The target was an excisionase family DNA binding protein from Pseudomonadota, possibly a single domain of it, with this sequence: MGTLVTVDINGAADMMKVHPKTILDLIRDGVLPAARIGRAYVLLSKDVLDYVQQQITNQTAERLAIQGRQIRPPDKRPRRTRRSPPNL

Its binding site lay mainly on a helical surface rich in charged residues, together with neighbouring strands and loops. The binder was an antibody Fv, numbered here sequentially along each chain, that started as: VH: QVQLVQSGAEVKKPGASVKVSCKGSGYSIANDEIHWVRQAPGQRLEWIGEIDTEYGITYYNQKFKGRVTLTVDISASTAYMELSSLRSEDTAVYYCARFLKRYRPRDQQEVWGQGTLVTVSS VL: DVVMTQSPLSLPVTPGEPASISCRSSQSLVNILGKNSLNWYLQKPGQSPQLLIYGASNRASGVPDRFSGSGSGTDFTLKISRVEAEDVGVYYCMQNLQLPYTFGQGTKVEIK

Modelled complex:
Amino acid sequence: MGTLVTVDINGAADMMKVHPKTILDLIRDGVLPAARIGRAYVLLSKDVLDYVQQQITNQTAERLAIQGRQIRPPDKRPRRTRRSPPNL
Amino acid sequence: QVQLVQSGAEVKKPGASVKVSCKGSGYSIANDEIHWVRQAPGQRLEWIGEIDTEYGITYYNQKFKGRVTLTVDISASTAYMELSSLRSEDTAVYYCARFLKRYRPRDQQEVWGQGTLVTVSS
Amino acid sequence: DVVMTQSPLSLPVTPGEPASISCRSSQSLVNILGKNSLNWYLQKPGQSPQLLIYGASNRASGVPDRFSGSGSGTDFTLKISRVEAEDVGVYYCMQNLQLPYTFGQGTKVEIK
Repeated sequence: MGTLVTVDINGAADMMKVHPKTILDLIRDGVLPAARIGRAYVLLSKDVLDYVQQQITNQTAERLAIQGRQIRPPDKRPRRTRRSPPNL
Repeated sequence: QVQLVQSGAEVKKPGASVKVSCKGSGYSIANDEIHWVRQAPGQRLEWIGEIDTEYGITYYNQKFKGRVTLTVDISASTAYMELSSLRSEDTAVYYCARFLKRYRPRDQQEVWGQGTLVTVSS
Repeated sequence: DVVMTQSPLSLPVTPGEPASISCRSSQSLVNILGKNSLNWYLQKPGQSPQLLIYGASNRASGVPDRFSGSGSGTDFTLKISRVEAEDVGVYYCMQNLQLPYTFGQGTKVEIK
């Protein structure tokens, strides 16, 4: 479908696995694009996913740079389990 | 000069409520984030909560379990903290503050109010 | 809640000498941007707290360069290269990674 999906702060927080306050801070700080419509922030789901993709790309590149200093090829790590509360 | 100016000291009895004001001077608090922090005598600073002044979104320290209410009056450039069901251990200096932005901290100055002493005694 | 632990709690200093204050957190303070969510404050006698250091190592505007912060993850240090009489007061670390934001116990710096 050509229709973009919109989410609110809680929806974006669920997508990014963070506390809703983190979404509010990212919006207010100009890091994550959103619009105020009425009394709520509204985000496009694609913009949230693009932000996540950017973080995946940046952090993967950082891990590769660290491993390159150790003369090791990048590896494809299995999925890690994390049991901590959402960070801001 | 940007300032946060708080209301004067209060003396209250246990069980009462107090409402502390925090007025922006030299700027409007619209589109801002106001935090509240307290400090009991000889104790560490303790974060109470925050309010997004644009949309009224609030976050509270659960230690206060619904006894605290943060509000804002944009037209008066003033934020308020109301603490109900006061106890003697609520005796403290209460501060409002505009913290630096967490993810772009170089865009603003951090500003603290002068503090408001609230004394709760029988 | 993230527990913030400062050491020492009392630090008498001689003017002109260096001072060092330690802060440890009960968990990593690295946020989603890879930055440390750790601030240092000075509360001078009778005054509101003032921000000295944000993001573990960045001096706030107007803070003299004798103040420096370092550390990452769970262990952080504030250093004063040459203590001056105006530096007396209580120093606090604060984490702003998780709600509620939490402060250390404070380190009282005073002239001996």

In the starting complex, VH E33 and E50 formed salt bridges with target K21, VH D52 paired with target R28, and VH R102 with target D25. VH Y103 rested against target D25, L26 and D29, while VH Y55 reached the target's strand residues R36 and Y41. All structures and effects on binding described here were computed from predictions of the interface, and none was measured.

The first variant, VH E54->D, was expected to leave affinity about the same. In CDR-H2, the glutamate had only grazed target R36, and the shorter aspartate made no consistent contact. There was apparently little to lose, and the starting sequence remained the working design.

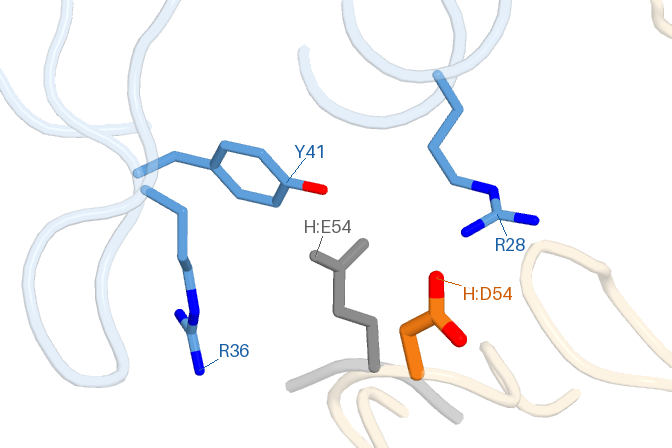
VH E54->D, with the old side chain in gray, the new one in orange and target R28, R36 and Y41 in blue. Each close-up shows one of several predicted models, with close polar atoms joined by dashes; the text follows the consensus of the predictions, so the two can differ.

Combining VH E50->Q with VH R102->L gave a predicted loss. E50 in CDR-H2 had paired with target K21, and R102 in CDR-H3 with target D25. Neither neutral replacement could form a salt bridge, which was a plausible cause, but the variant could not be placed reliably on the target and the two effects could not be separated.

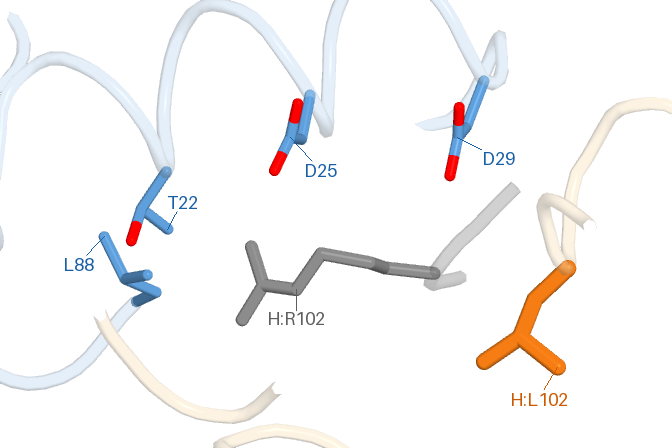
VH R102->L near target T22, D25, D29 and L88, with the variant laid onto the earlier pose.

VH Y55->S was expected to enhance affinity. The CDR-H2 tyrosine had leaned on target R36 and Y41, whereas serine kept the Y41 contact and made a hydrogen bond through its backbone to target R39. VH D52 and E54 gained hydrogen bonds to target Y41, although the backbone of VH D32 lost its bond to target R28. Removing the ring may have let the loop settle closer to the strands. S55 entered the working design.

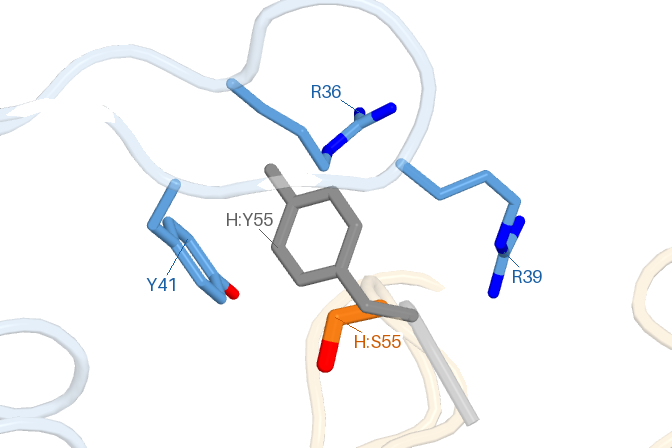
VH Y55->S beside target R36, R39 and Y41.

A large predicted loss followed from VH E50->W together with VH Y59->E. Both original CDR-H2 residues had held target K21, E50 by a salt bridge and Y59 by a hydrogen bond to its backbone, and Y59 also touched target H19. The variant had no dependable binding geometry. The pair probably dismantled the lysine's surroundings, and a new acid at position 59 did not compensate.

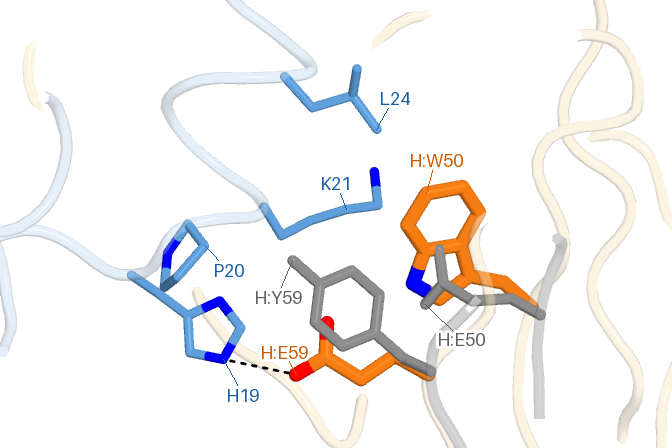
VH E50->W and Y59->E with target H19, P20, K21 and L24.

On its own, VH E50->Y was expected to reduce affinity sharply. Again the complex could not be modelled with confidence. The glutamate had lain against target K21 and balanced its charge, which apparently outweighed sitting near the like charge of target D25. Every replacement tried at position 50 removed that charge pairing, though the aromatic ones may also have been too bulky.

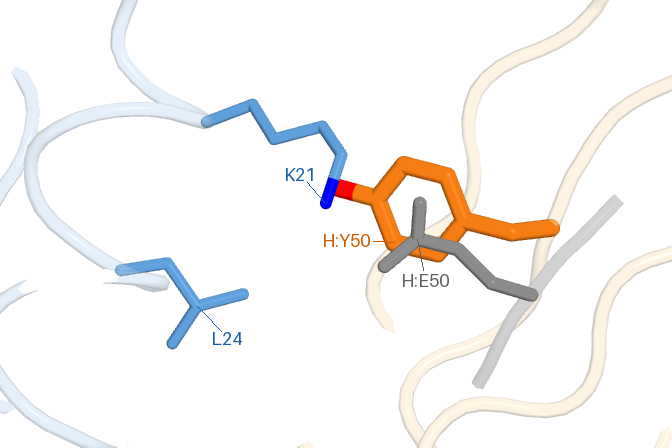
VH E50->Y next to target K21 and L24.

The variant carrying VH S55->M and VH Y103->K showed a predicted loss. Methionine spread across target R36, R39, A40 and Y41, but the backbone bond to R39 disappeared, as did the bond from VH D52 to Y41. In CDR-H3, lysine touched only target D29, giving up the tyrosine's contacts with target D25 and L26 and its backbone bond to D29. Either substitution could have been responsible, and new contacts elsewhere did not offset the cost.

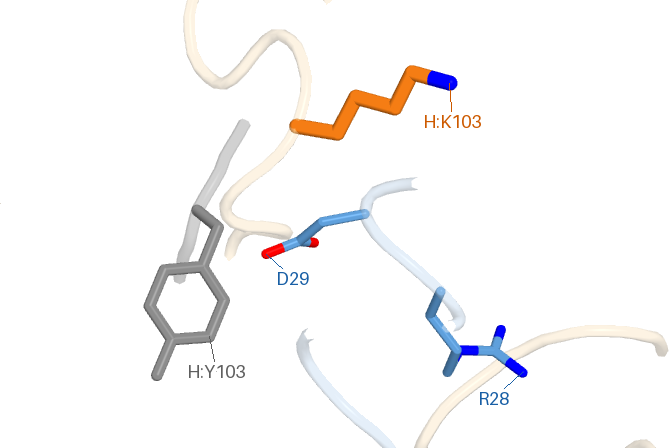
VH Y103->K near target R28 and D29, with the old binder laid onto the new pose.

VH N31->W with VH Y103->I was also expected to reduce affinity. The backbone of N31, in CDR-H1, had bonded to target R28, while Y103 had covered target D25, L26 and D29. No trustworthy arrangement emerged for the variant. A branched isoleucine might have been a poor substitute for a flat ring, but the added tryptophan was an equally possible cause.

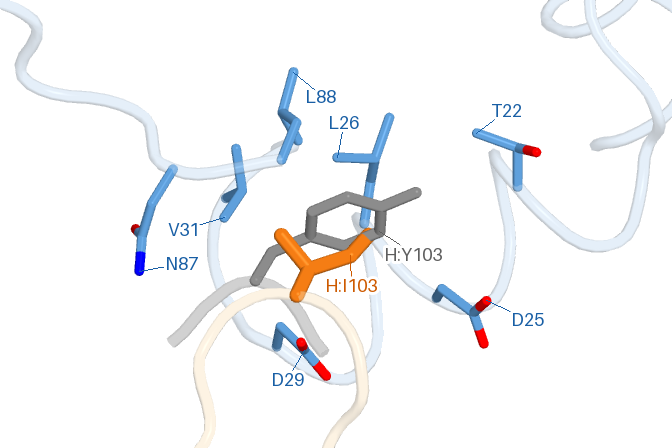
VH Y103->I among target residues including T22, D25, L26 and D29.

For VH N31->K, predicted affinity was essentially unchanged. Lysine preserved the hydrogen bond to target R28, understandably, since a bond made by the backbone needs no particular side chain. VH E54 lost its bond to target Y41 without evident cost. The working design kept N31.

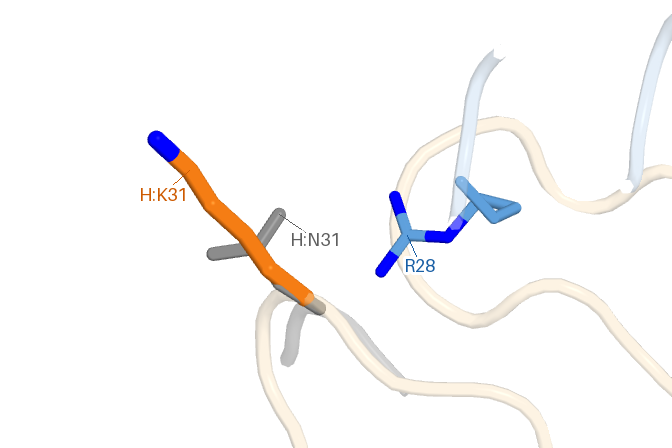
VH N31->K beside target R28.

VH E33->W brought a large predicted loss. This CDR-H1 glutamate had formed a salt bridge with target K21 while lying close to target D25. With tryptophan there, the Fv found no well-defined position on the target. The lost charge, the bulk of the indole or both could have accounted for this.

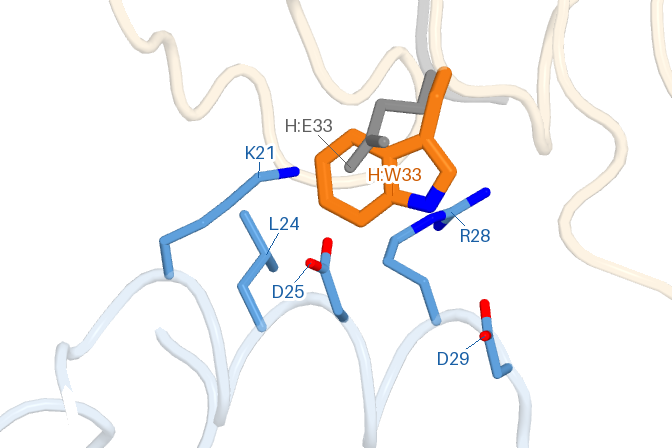
VH E33->W with target K21, L24, D25, R28 and D29, the variant superimposed on the earlier pose.

Together, VH E33->S and VH E54->W were expected to enhance affinity. Serine gave up the salt bridge to target K21, removed an acid from the vicinity of target D25 and settled against target R28. E54 had by this stage been forming salt bridges with target R28 and R36. Its replacement lay against target R36, R39 and Y41 and hydrogen-bonded to the backbone of target G38, and VH N31 also engaged R36.

An indole offers a broad face to arginine and tyrosine side chains, so it plausibly suited this patch, although the variant did not reveal each substitution's share. The result also suggested that bulk had been the greater problem for VH W33. Both substitutions were carried forward.

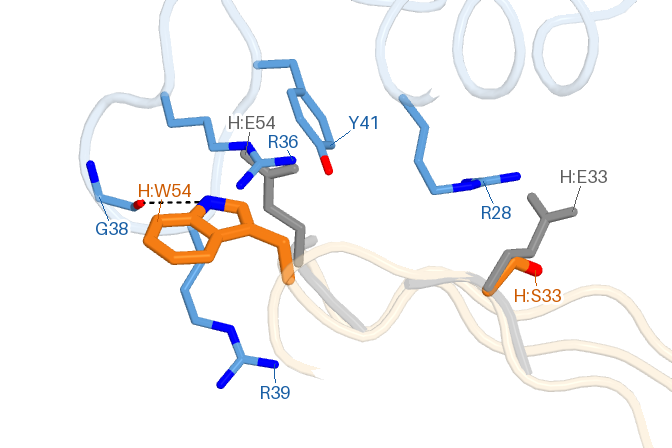
VH E33->S and E54->W with target R28, R36, G38, R39 and Y41, the old binder laid onto the new pose.

VH Y103->F produced neither a predicted gain nor a loss. Phenylalanine retained the contacts with target D25, L26 and D29 and the backbone bond to D29, and it also reached target T22, as did VH R102. The ring therefore seemed to matter more than its hydroxyl. Tyrosine stayed in the working design.

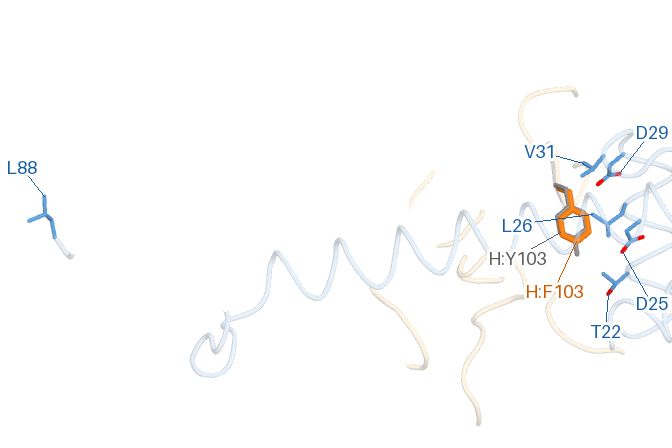
VH Y103->F among target residues including T22, D25, L26 and D29.

In CDR-L1, VL I32->W gave a predicted gain. The isoleucine no longer touched target L26 as it had at the start, and offered only a backbone hydrogen bond to target Q59. Tryptophan extended over target M16, T22, L26 and Y51, while VH N31 gained a bond to the backbone of target R28. The larger side chain probably buried a mostly nonpolar helical surface that isoleucine had left uncovered. VL W32 joined the working design.

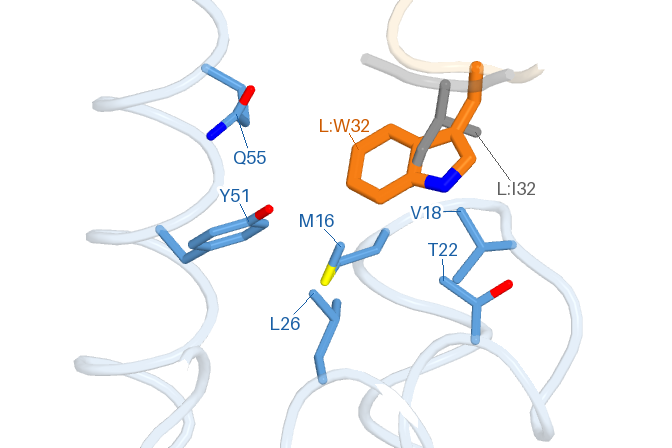
VL I32->W with target M16, V18, T22, L26, Y51 and Q55.

VH S33->T was expected to reduce affinity. Threonine made a hydrogen bond to target R28 where serine had simply rested against it, but VH N31 lost its bond to that arginine's backbone. A branch so close to the main chain may have disturbed the fit of CDR-H1.

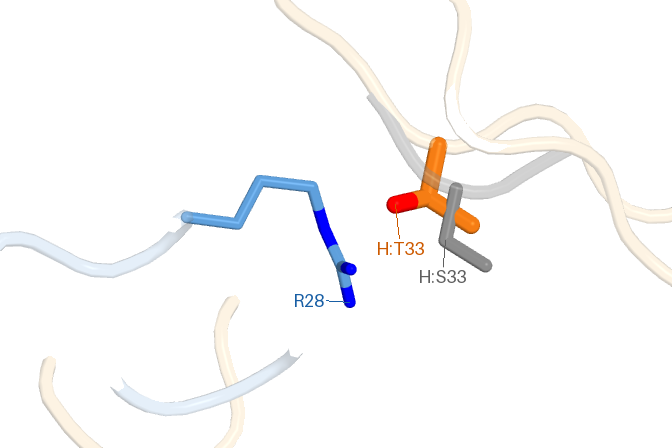
VH S33->T beside target R28.

A predicted loss also accompanied VH S33->L. Leucine merely brushed target K21, D25 and R28. The bonds from VH N31 and W54 to the target backbone were lost, although the backbone of N31 gained one to R28, and VL L99 parted from target K21. A larger, nonpolar group seemed to fit badly among these charges and to unsettle its neighbours.

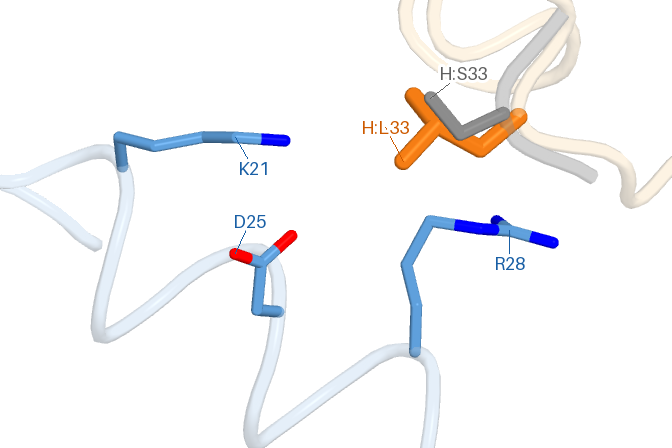
VH S33->L near target K21, D25 and R28, with the old binder laid onto the new pose.

Restoring the starting residue through VH S33->E was expected to reduce affinity. Glutamate formed salt bridges with target K21 and R28, but it approached the like charge of target D25, and VH N31 and R104 lost their bonds to the backbone of target R28 and G30, respectively. This single substitution showed that serine was favored in its own right in the working design, perhaps because accommodating the longer acid cost more than its salt bridges returned.

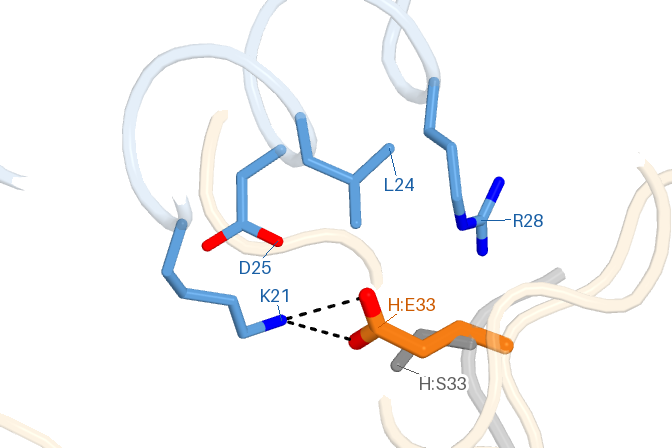
VH S33->E with target K21, L24, D25 and R28.

The CDR-H3 pair VH K101->P and VH Y103->F left predicted affinity about level. Proline touched target D29 as lysine had, and phenylalanine reproduced the tyrosine's contacts, with some rearrangement around VL W32 and VH N31. The positive charge at VH position 101 thus appeared dispensable, at least in this pairing. Neither substitution was retained.

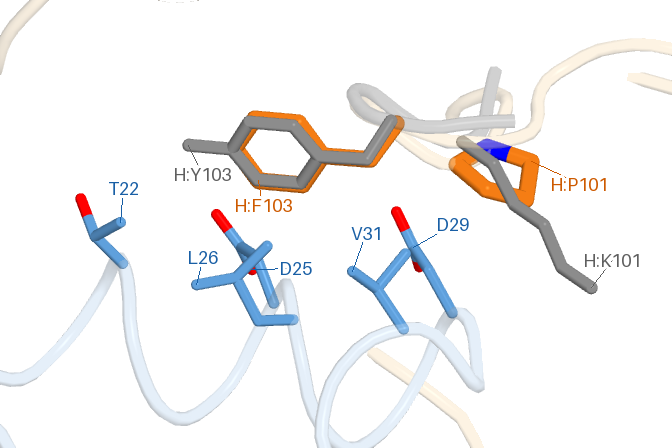
VH K101->P and Y103->F with target T22, D25, L26, D29 and V31.

With VH S33->D, little change in affinity was expected. Like glutamate, aspartate paired with target K21 and R28 and lay near target D25, but it preserved the bonds from VH N31 and R104 to the target backbone. Across the substitutions at this position, size and shape seemed to count for more than charge. The working design kept serine.

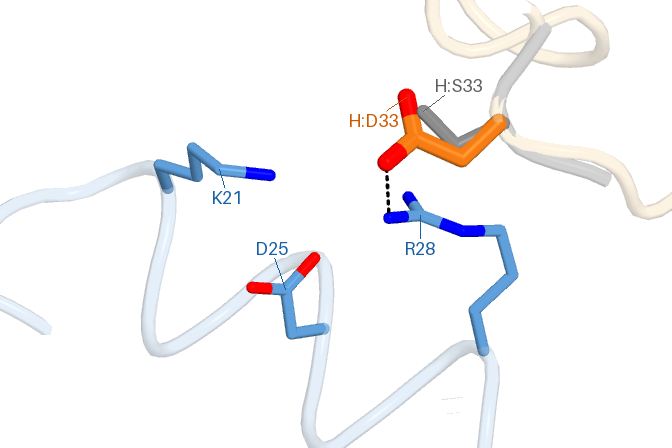
VH S33->D with target K21, D25 and R28.

VH R102->T combined with VL L99->W was expected to reduce affinity greatly. Threonine kept the backbone bond to target D29 and touched target D25, but could not replace the arginine's salt bridge to it. In CDR-L3, tryptophan reached target L24 as well as K21, which leucine had already contacted. The Fv shifted on the target, and VH N31 lost its hold on target R28 and R36. The missing charge, the added bulk or both may have driven that movement, and the variant was set aside.

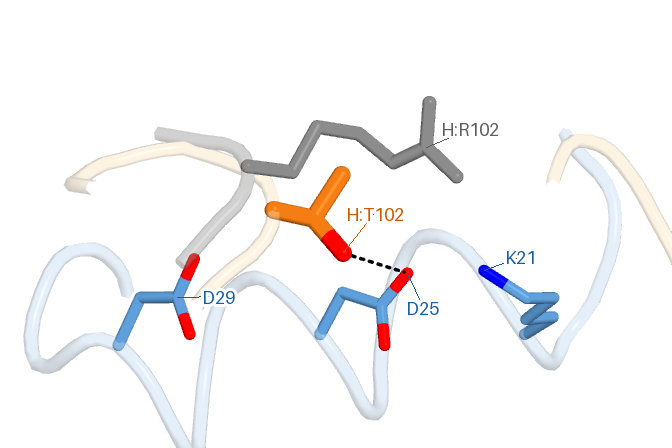
VH R102->T beside target K21, D25 and D29.

The best design overall carried VH E33->S, E54->W and Y55->S with VL I32->W. It represented a large predicted gain over the start, with an interface modelled at moderate confidence, and its sequence was: VH: QVQLVQSGAEVKKPGASVKVSCKGSGYSIANDSIHWVRQAPGQRLEWIGEIDTWSGITYYNQKFKGRVTLTVDISASTAYMELSSLRSEDTAVYYCARFLKRYRPRDQQEVWGQGTLVTVSS VL: DVVMTQSPLSLPVTPGEPASISCRSSQSLVNWLGKNSLNWYLQKPGQSPQLLIYGASNRASGVPDRFSGSGSGTDFTLKISRVEAEDVGVYYCMQNLQLPYTFGQGTKVEIK

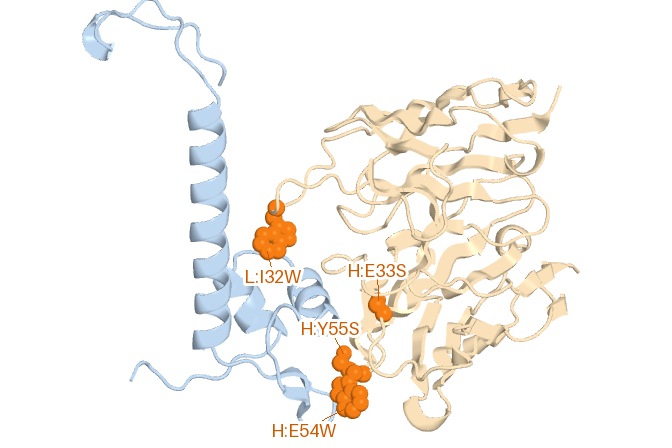
The whole final complex, with the target in pale blue, the binder in pale orange and the side chains that differ from the start as orange spheres.

The predictions favored a binder that matched the charges of the target's helix and placed aromatic rings around them. Acids at VH 50 and 52 met target K21 and R28, and an arginine at VH 102 met target D25, although of these only position 50 was tested alone. VH Y59 helped enclose target K21, and either tyrosine or phenylalanine at VH 103 covered target D25, L26 and D29. Tryptophan was preferred at VL 32, over target M16, T22, L26 and Y51. As part of a paired substitution, it was also favored at VH 54, against target R36, R39 and Y41.

Other positions did better with small polar side chains: serine at VH 55, and serine or aspartate at VH 33. The predictions argued against threonine, leucine, glutamate or tryptophan at VH 33, and against an aromatic ring in place of VH E50. Less certainly, because the evidence came from paired substitutions, they disfavored removing the charge of VH R102, losing the ring at VH 59 or 103, and placing tryptophan at VH 31 or VL 99.